# Editing a nanobody against a KTSC domain-containing protein

The target was a KTSC domain-containing protein from Phyllobacteriaceae.

Target sequence: MPAPLPQRAPRLRGAVPRIRRQPIRSTSIHEVGYDPDTRMLDVKFIGGGLYRYADVPPFLHEALLIAPSPGRFVNERIRGRFGCHRIG

Starting nanobody: QVQLVQSGGGLVQAGGSLRLSCAASVRLSSLAFMGWYRQAPGKQRELVADIYIGGYPIYADSGKGRFTISRDNAKNTVYLQMNRLKPEDTAVYYCHALYKGVPGQEAWGQGTQVTVSS

Computed backbone of the complex, before any changes:
């Protein structure tokens, strides 16, 4: 079952610091990146944009990486709970 | 095979309280998180609350401010205290856990009915 559509988010203003992303096995998410110092989580959706979530605790990123459905994980535990901006 | 065994639940009048319990057959440190989903008749199952390793809770909006999730590592048990219950909280509540591993594996409890009468 495909993951829900990416959440609606405003675009960030100005230059956006890069976070290295890695591929993840998912039907809805192409890549995930996380900076533990800034606690920013980037999610690049298949067929969709790149979104940055603010203030994401490290153990949520860790759980996302092992989740059986990363798309469902994001929808249920990340989306709507953390500040979010579209950055690409 | 790891099992999640639920207890608690039942019938309560609006404004009342219930405490749900879920005991795991493994140490809680083996889990990335543990918590509850619920499913009301005719509705999709929804996350209610999770507690992560290290004690960090996440609450769905529907129960925020009324529900508290906690754990007892010695008993391998997680609790959901539900206060100021509303008829809208009526649902089957399912304990859920994600095992740490590659890939992580989900476990589900048997479900317990919570019915809140007006």
């Amino acid at each position: 079952m495909p993951a829900p559509l990416p959440q609606r988010a405003p675009r960030l203003r100005g230059a956006v610091p890069r976070i290295r992303r890695q591929p993840i096995r998912s039907t809805s998410i192409h890549e995930v990146g996380y900076d533990p110092d800034t606690r920013m989580l980037d999610v690049k959706f298949i067929g969709g944009g790149l979104y940055r979530y603010a203030d994401v605790p490290p153990f949520l990123h860790e759980a996302l990486l092992i989740a059986p459905s990363p798309g469902r994980f994001v929808n249920e535990r990340i989306r709507g709970r953390f500040g979010c901006h579209r950055i690409g | 095979q790891v099992q999640l065994v639920q207890s608690g639940g039942g019938l309560v009048q609006a404004g009342g309280s219930l405490r749900l319990s879920c005991a795991a057959s493994v140490r809680l440190s083996s889990l990335a998180f543990m918590g509850w989903y619920r499913q009301a008749p005719g509705k999709q199952r929804e996350l209610v609350a999770d507690i992560y390793i290290g004690g960090y809770p996440i609450y769905a909006d529907s129960g925020k401010g009324r529900f508290t999730i906690s754990r007892d590592n010695a008993k391998n048990t997680v609790y959901l205290q539900m206060n100021r219950l509303k008829p809208e909280d009526t649902a089957v509540y399912y304990c859920h856990a994600l095992y740490k591993g590659v890939p992580g594996q989900e476990a589900w409890g048997q479900g317990t009915q919570v019915t809140v009468s007006s």

All structures and effects on binding here were computed, so they are plausible estimates rather than measurements.

## CDR1 and CDR2 against the target's helices

With p.Tyr52Phe in CDR2 (numbered sequentially along the chain), the binder's predicted affinity rose over the starting design. Tyr52 had rested against target Phe59 and Leu60 and hydrogen-bonded to target Arg77. Phe52 gave up that bond, kept the packing and also reached target Phe73, which suggested that this hydrophobic patch preferred a ring without a hydroxyl. The variant became the running best.

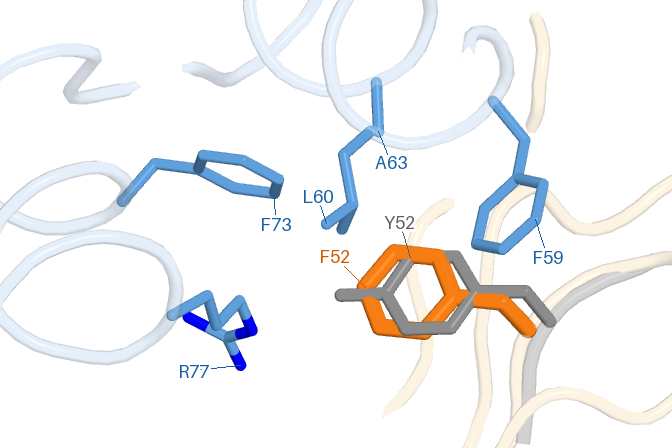
The p.Tyr52Phe edit, with the old side chain in gray, the new one in orange, and target residues including Phe59, Leu60, Phe73 and Arg77 in blue. These views use one predicted model apiece and draw its polar contacts as dashes; the text counts only contacts that most of the models share.

What p.Phe33Tyr in CDR1 did to predicted binding was leave it about as it was. Both rings lay against target Phe73 and Arg77, although tyrosine lost the contact with target Ala63. The hydroxyl seemed tolerated without adding anything, and Phe33 stayed.

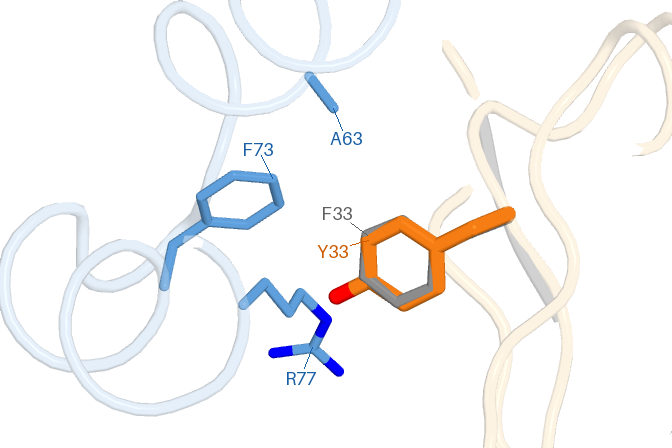
The p.Phe33Tyr edit beside target Ala63, Phe73 and Arg77.

With p.Ala32Arg, p.Tyr56Gln and p.Gly101Asn, the binder was predicted to grip far worse than the running best. Ala32 and Gly101 had only grazed the target around Ile66, while Tyr56 had leaned on target Phe59. The variant could not be placed reliably, so crowding by the larger side chains and loss of the ring remained guesses at the cause.

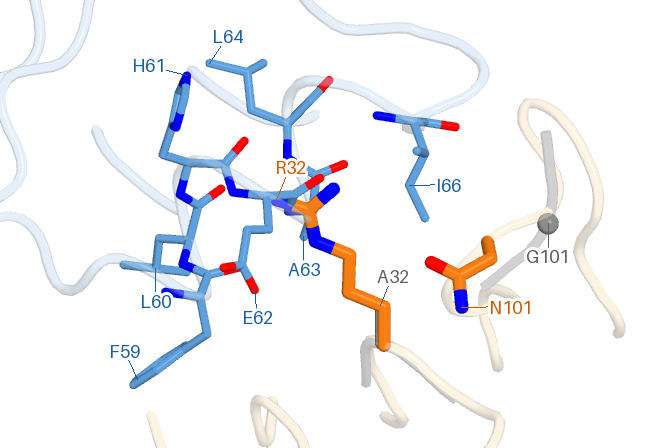
The p.Ala32Arg and p.Gly101Asn edits, overlaid on the earlier pose near target Phe59, Ala63 and Ile66.

Had p.Phe33Leu, p.Tyr56Asp and p.Gly101Ser been adopted, the predicted hold on the target would have been much weaker. Leu33 only brushed target Ala63, Phe73 and Arg77, where Phe33 had packed, and Asp56 hardly reached target Phe59. Ser101 made no lasting contact, and binder Phe52 lost target Phe73. Thinner aromatic packing was a likely cause, though no edit was isolated.

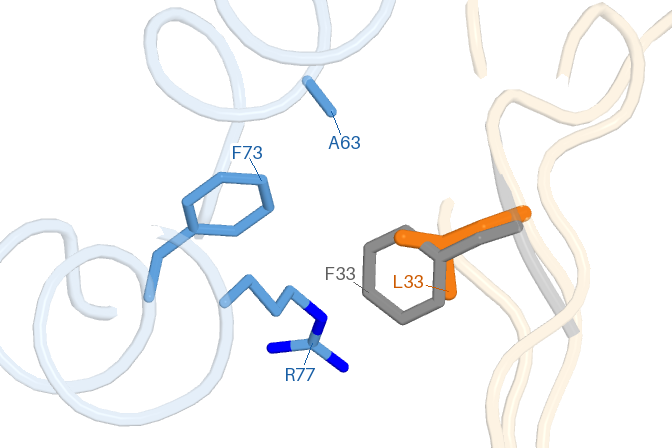
The p.Phe33Leu edit beside target Ala63, Phe73 and Arg77.

## CDR2 around target Phe59 and Arg81

With p.Ser30Arg, p.Gly54Glu and p.Val102Arg, computed affinity rose. None of the old residues had made steady contact. Glu54 now lay against target Phe59, despite the like charge of target Glu62 nearby, while Arg102 grazed target Ile66 and Arg30 stayed clear. Binder Ile58 gained target Arg77, and binder Phe33 lost target Ala63. The added packing may have helped, but the credit belonged to the set, and all three edits entered the running best.

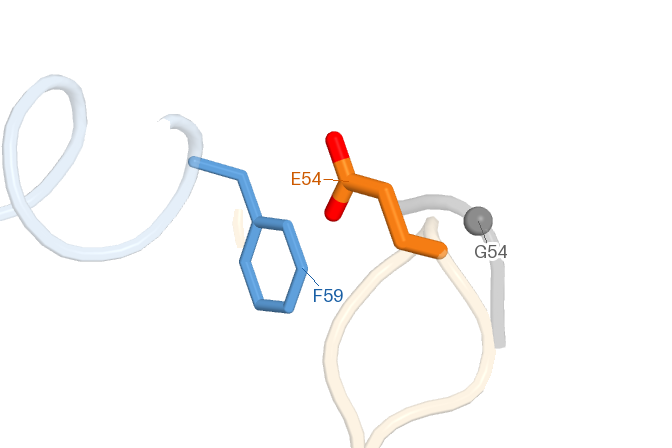
The p.Gly54Glu edit beside target Phe59.

What p.Glu54Asp and p.Ile58Tyr did to modelled binding was weaken it sharply. Asp54 still met target Phe59. Ile58 had touched target Arg77 and Arg81, but Tyr58 kept only Arg81, and the backbone hydrogen bond from binder Tyr59 to that arginine disappeared. The bulkier ring may have displaced this stretch of CDR2.

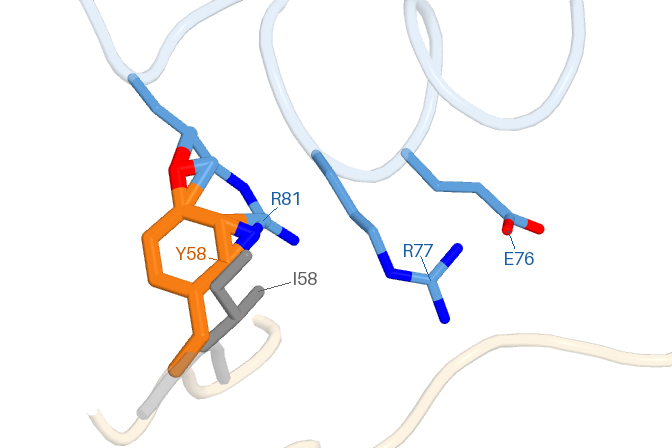
The p.Ile58Tyr edit near target Glu76, Arg77 and Arg81.

With p.Ile58Thr, p.Gly101Ala and p.Pro103Val, the expected grip was far worse. Threonine offered less hydrophobic surface than Ile58 had presented to target Arg77 and Arg81, while Gly101 and Pro103, which only skimmed target Ile66, may have shaped CDR3. No dependable complex emerged to test either idea.

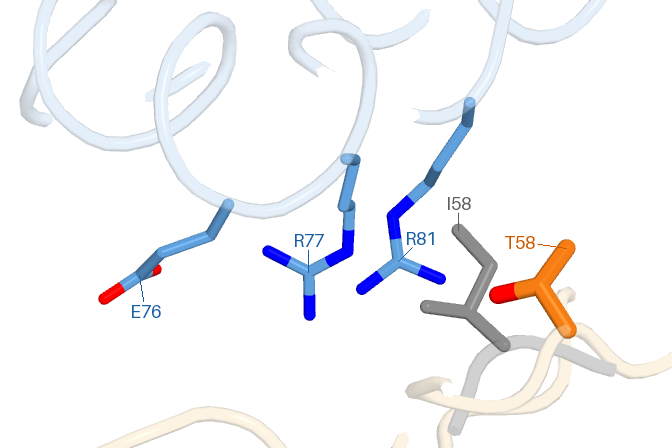
The p.Ile58Thr edit near target Glu76, Arg77 and Arg81.

Had p.Met34Ile and p.Glu54Gln been adopted, the target would have been held about equally tightly, by prediction. Neither residue at binder position 34 engaged the target, and Gln54 kept the packing on target Phe59 without the like-charge pairing. Binder Phe33 regained target Ala63, and binder Tyr56 reached target Leu60. The charge at 54 apparently mattered little, and the running best was unchanged.

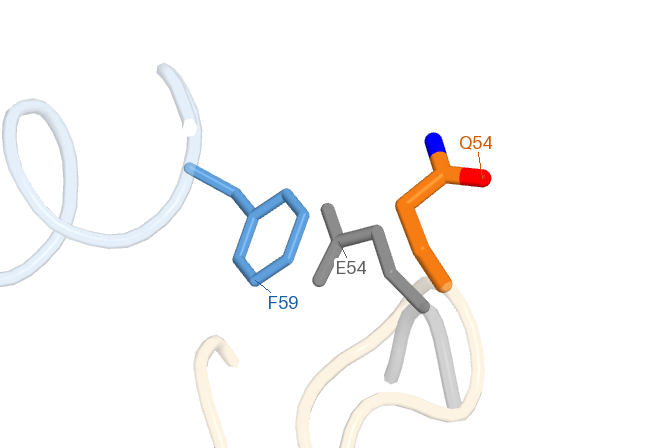
The p.Glu54Gln edit beside target Phe59.

With p.Phe33Leu, p.Phe52Asn and p.Tyr99Arg, predicted affinity fell steeply. Asn52 kept target Phe59 but lost target Leu60 and Phe73, and binder Glu54 also came off Phe59. Leu33 made broader contact than Phe33 had, and Arg99, like the tyrosine, only brushed target Ile66. New framework contacts, including a salt bridge from binder Arg45 to target Glu76, did not rescue the variant, perhaps because the lost rings mattered more.

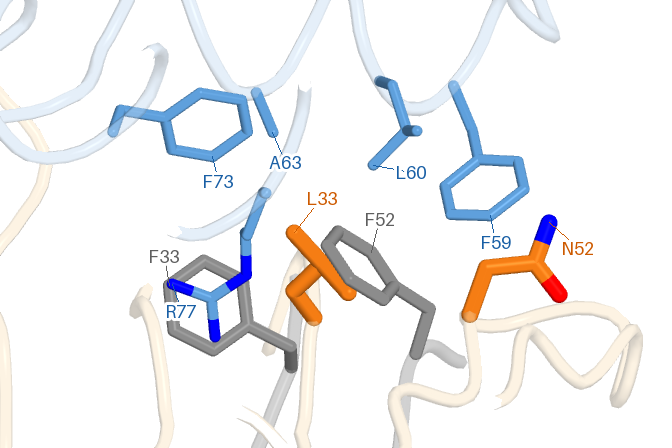
The p.Phe33Leu and p.Phe52Asn edits among target Phe59, Leu60, Ala63, Phe73 and Arg77.

## CDR3 near target Ile66, and the CDR2 tyrosines

What p.Pro57Leu and p.Pro103Arg did to predicted binding was strengthen it. Where Pro103 had scarcely met target Ile66, Arg103 lay against target Arg25, Ile66 and Pro70 and hydrogen-bonded to the backbone of target Arg25 and Ala67. Arginine's reach and hydrogen-bond donors suit exposed carbonyls, which plausibly outweighed the like charge of Arg25. Binder position 57 made no steady contact before or after, but binder Tyr56 gained target Leu60, so Leu57 may have helped indirectly. Both edits joined the running best.

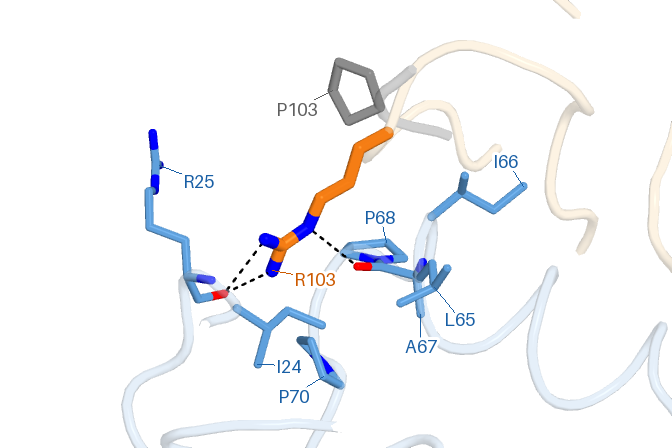
The p.Pro103Arg edit among target Arg25, Ile66, Ala67 and Pro70.

With p.Tyr56Val and p.Lys100Phe, the modelled grip was much worse. Val56 touched target Pro57 and Leu60 but no longer covered target Phe59, and binder Ile58 lost target Arg77. Phe100 reached Phe59, whereas the lysine had grazed target Ile66, and binder Phe52 gained target Ala63. These additions seemed a poor substitute for a ring at 56.

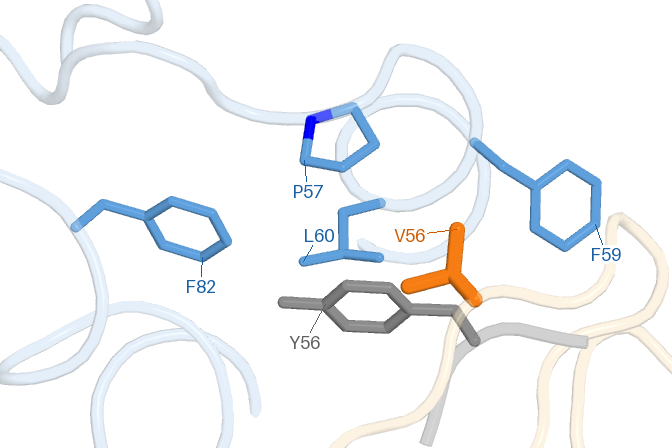
The p.Tyr56Val edit near target Pro57, Phe59, Leu60 and Phe82.

Had p.Tyr59Arg and p.Gly101Val been adopted, the computed hold would have been weaker. Arg59 preserved the backbone hydrogen bond to target Arg81, and Val101 brushed target Ile66 as glycine had. The losses appeared at binder Arg103, which let go of target Ile66 and the backbone of target Arg25 and Ala67, possibly because the branched valine reshaped CDR3.

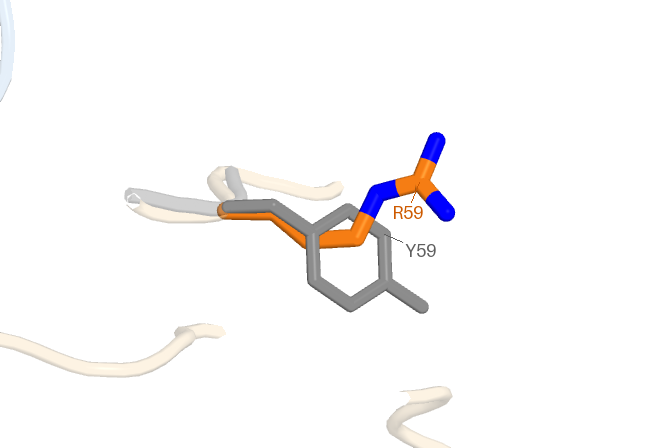
The p.Tyr59Arg edit, with no target residue close enough to be drawn.

With p.Tyr56Phe and p.Gly101Phe, predicted affinity stayed about where it was, and neither edit was kept. Phe56 covered target Phe59 and Leu60 as tyrosine had, suggesting that the hydroxyl was dispensable, while Phe101 had no stable partner. Binder Arg103 again lost its hydrogen bonds to the target backbone, so their loss alone was unlikely to explain the previous variant's decline.

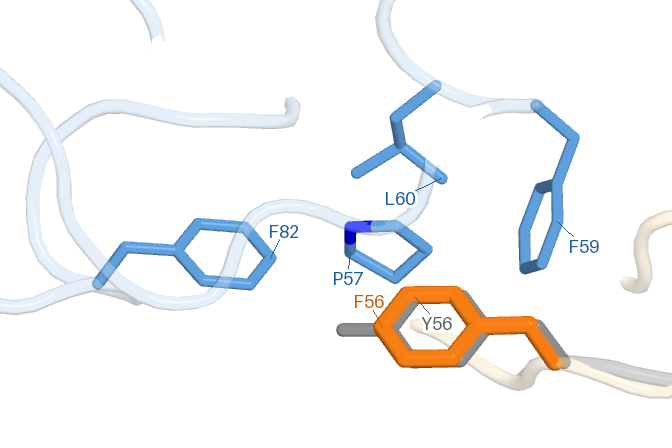
The p.Tyr56Phe edit near target Pro57, Phe59, Leu60 and Phe82.

## Around target Arg72 and Arg77

What p.Asp50Leu, p.His96Tyr and p.Tyr99Ile did to computed binding was weaken it greatly. Asp50 had formed a salt bridge with target Arg77, while His96 and Tyr99 had made only glancing contacts. The binder now sat differently, with Leu50 and Tyr96 against target Phe59 and Ile99 out of contact. Losing the salt bridge may have removed an anchor for its orientation.

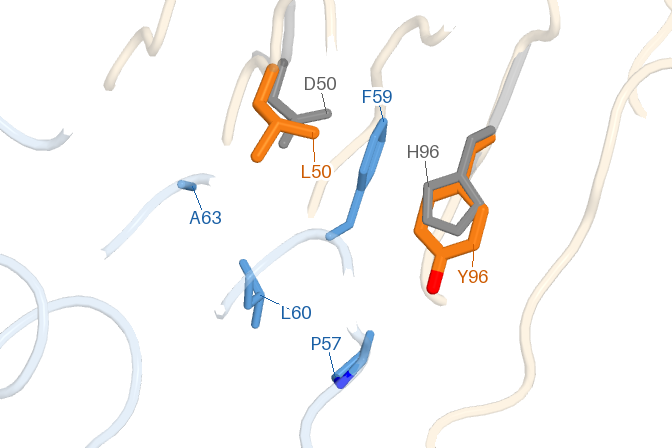
The p.Asp50Leu and p.His96Tyr edits near target Phe59 and Leu60, with the old binder overlaid on the new pose.

With p.Tyr56Arg, p.Arg102Ile and p.Glu106Leu, the binder was expected to grip far worse. Glu106 had rested on target Pro68 and paired with target Arg72, a salt bridge that leucine cannot make. The ring over target Phe59 and Leu60 also went, whereas Arg102 had had little contact to lose. Without a trustworthy pose, the new contacts were unknown.

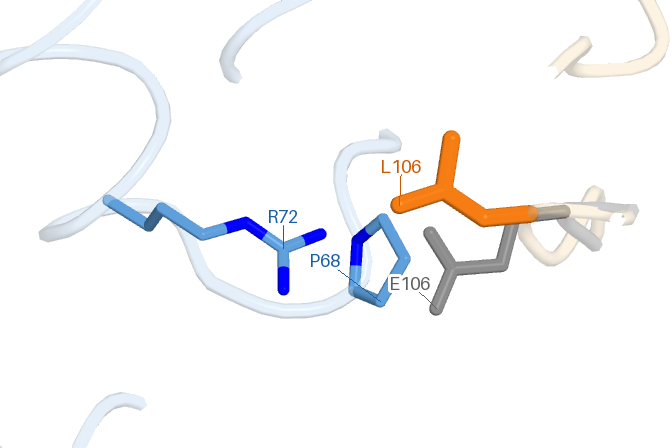
The p.Glu106Leu edit, overlaid on the earlier pose beside target Pro68 and Arg72.

Had p.Glu54Lys, p.Ile58Gln and p.Gly104Tyr been adopted, the predicted hold would have been far weaker. Lys54 left target Phe59, and Gln58 hydrogen-bonded to the backbone of target Arg77 but lost target Arg81. Tyr104 leaned on target Ile66 in place of glycine's backbone-to-backbone hydrogen bond. Binder Tyr56 also lost target Leu60, and binder Arg103 its bond to target Arg25, so the damage spanned both loops.

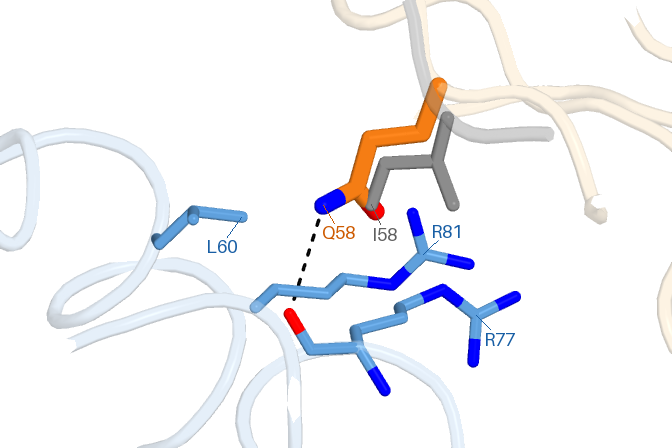
The p.Ile58Gln edit near target Leu60, Arg77 and Arg81.

With p.Asp50Asn and p.Phe52Asn, modelled affinity fell heavily, and no convincing placement was found. The edits removed both the charge that paired with target Arg77 and the ring against target Phe59, Leu60 and Phe73. Either loss could have been responsible.

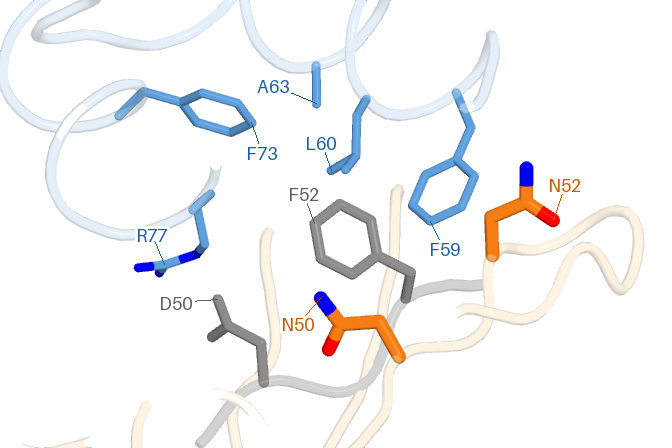
The p.Phe52Asn and p.Asp50Asn edits near target Phe59, Leu60, Phe73 and Arg77.

## The whole interface

The overall best design carried p.Ser30Arg, p.Tyr52Phe, p.Gly54Glu, p.Pro57Leu, p.Val102Arg and p.Pro103Arg. It was predicted to bind far better than the start, with a confidently modelled interface.

Final sequence: QVQLVQSGGGLVQAGGSLRLSCAASVRLSRLAFMGWYRQAPGKQRELVADIFIEGYLIYADSGKGRFTISRDNAKNTVYLQMNRLKPEDTAVYYCHALYKGRRGQEAWGQGTQVTVSS

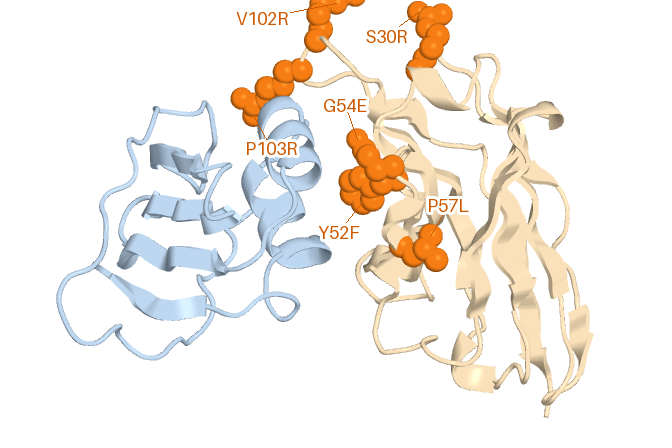
The final complex, with the target in pale blue, the binder in pale orange and the side chains that differ from the start as orange spheres.

The predictions favored aromatic rings at binder positions 33, 52 and 56, covering target Phe59, Leu60, Ala63 and Phe73. Phenylalanine beat tyrosine at 52, the only gain traced to a single edit, while either ring seemed to serve at 33 and 56. Around these, the favored designs kept acidic Asp50 and Glu106 opposite target Arg77 and Arg72, Ile58 against target Arg77 and Arg81, and framework Tyr37 and Leu47 at target Glu76 and Arg77. Glutamate or glutamine suited binder position 54, and in CDR3, Arg103 and Gly104 engaged the target's backbone.

The changes to avoid, although all were tested alongside other edits, were non-aromatic residues at binder positions 33, 52 or 56, removal of either salt-bridging acid, a polar or bulky replacement for Ile58, and a large side chain at 104.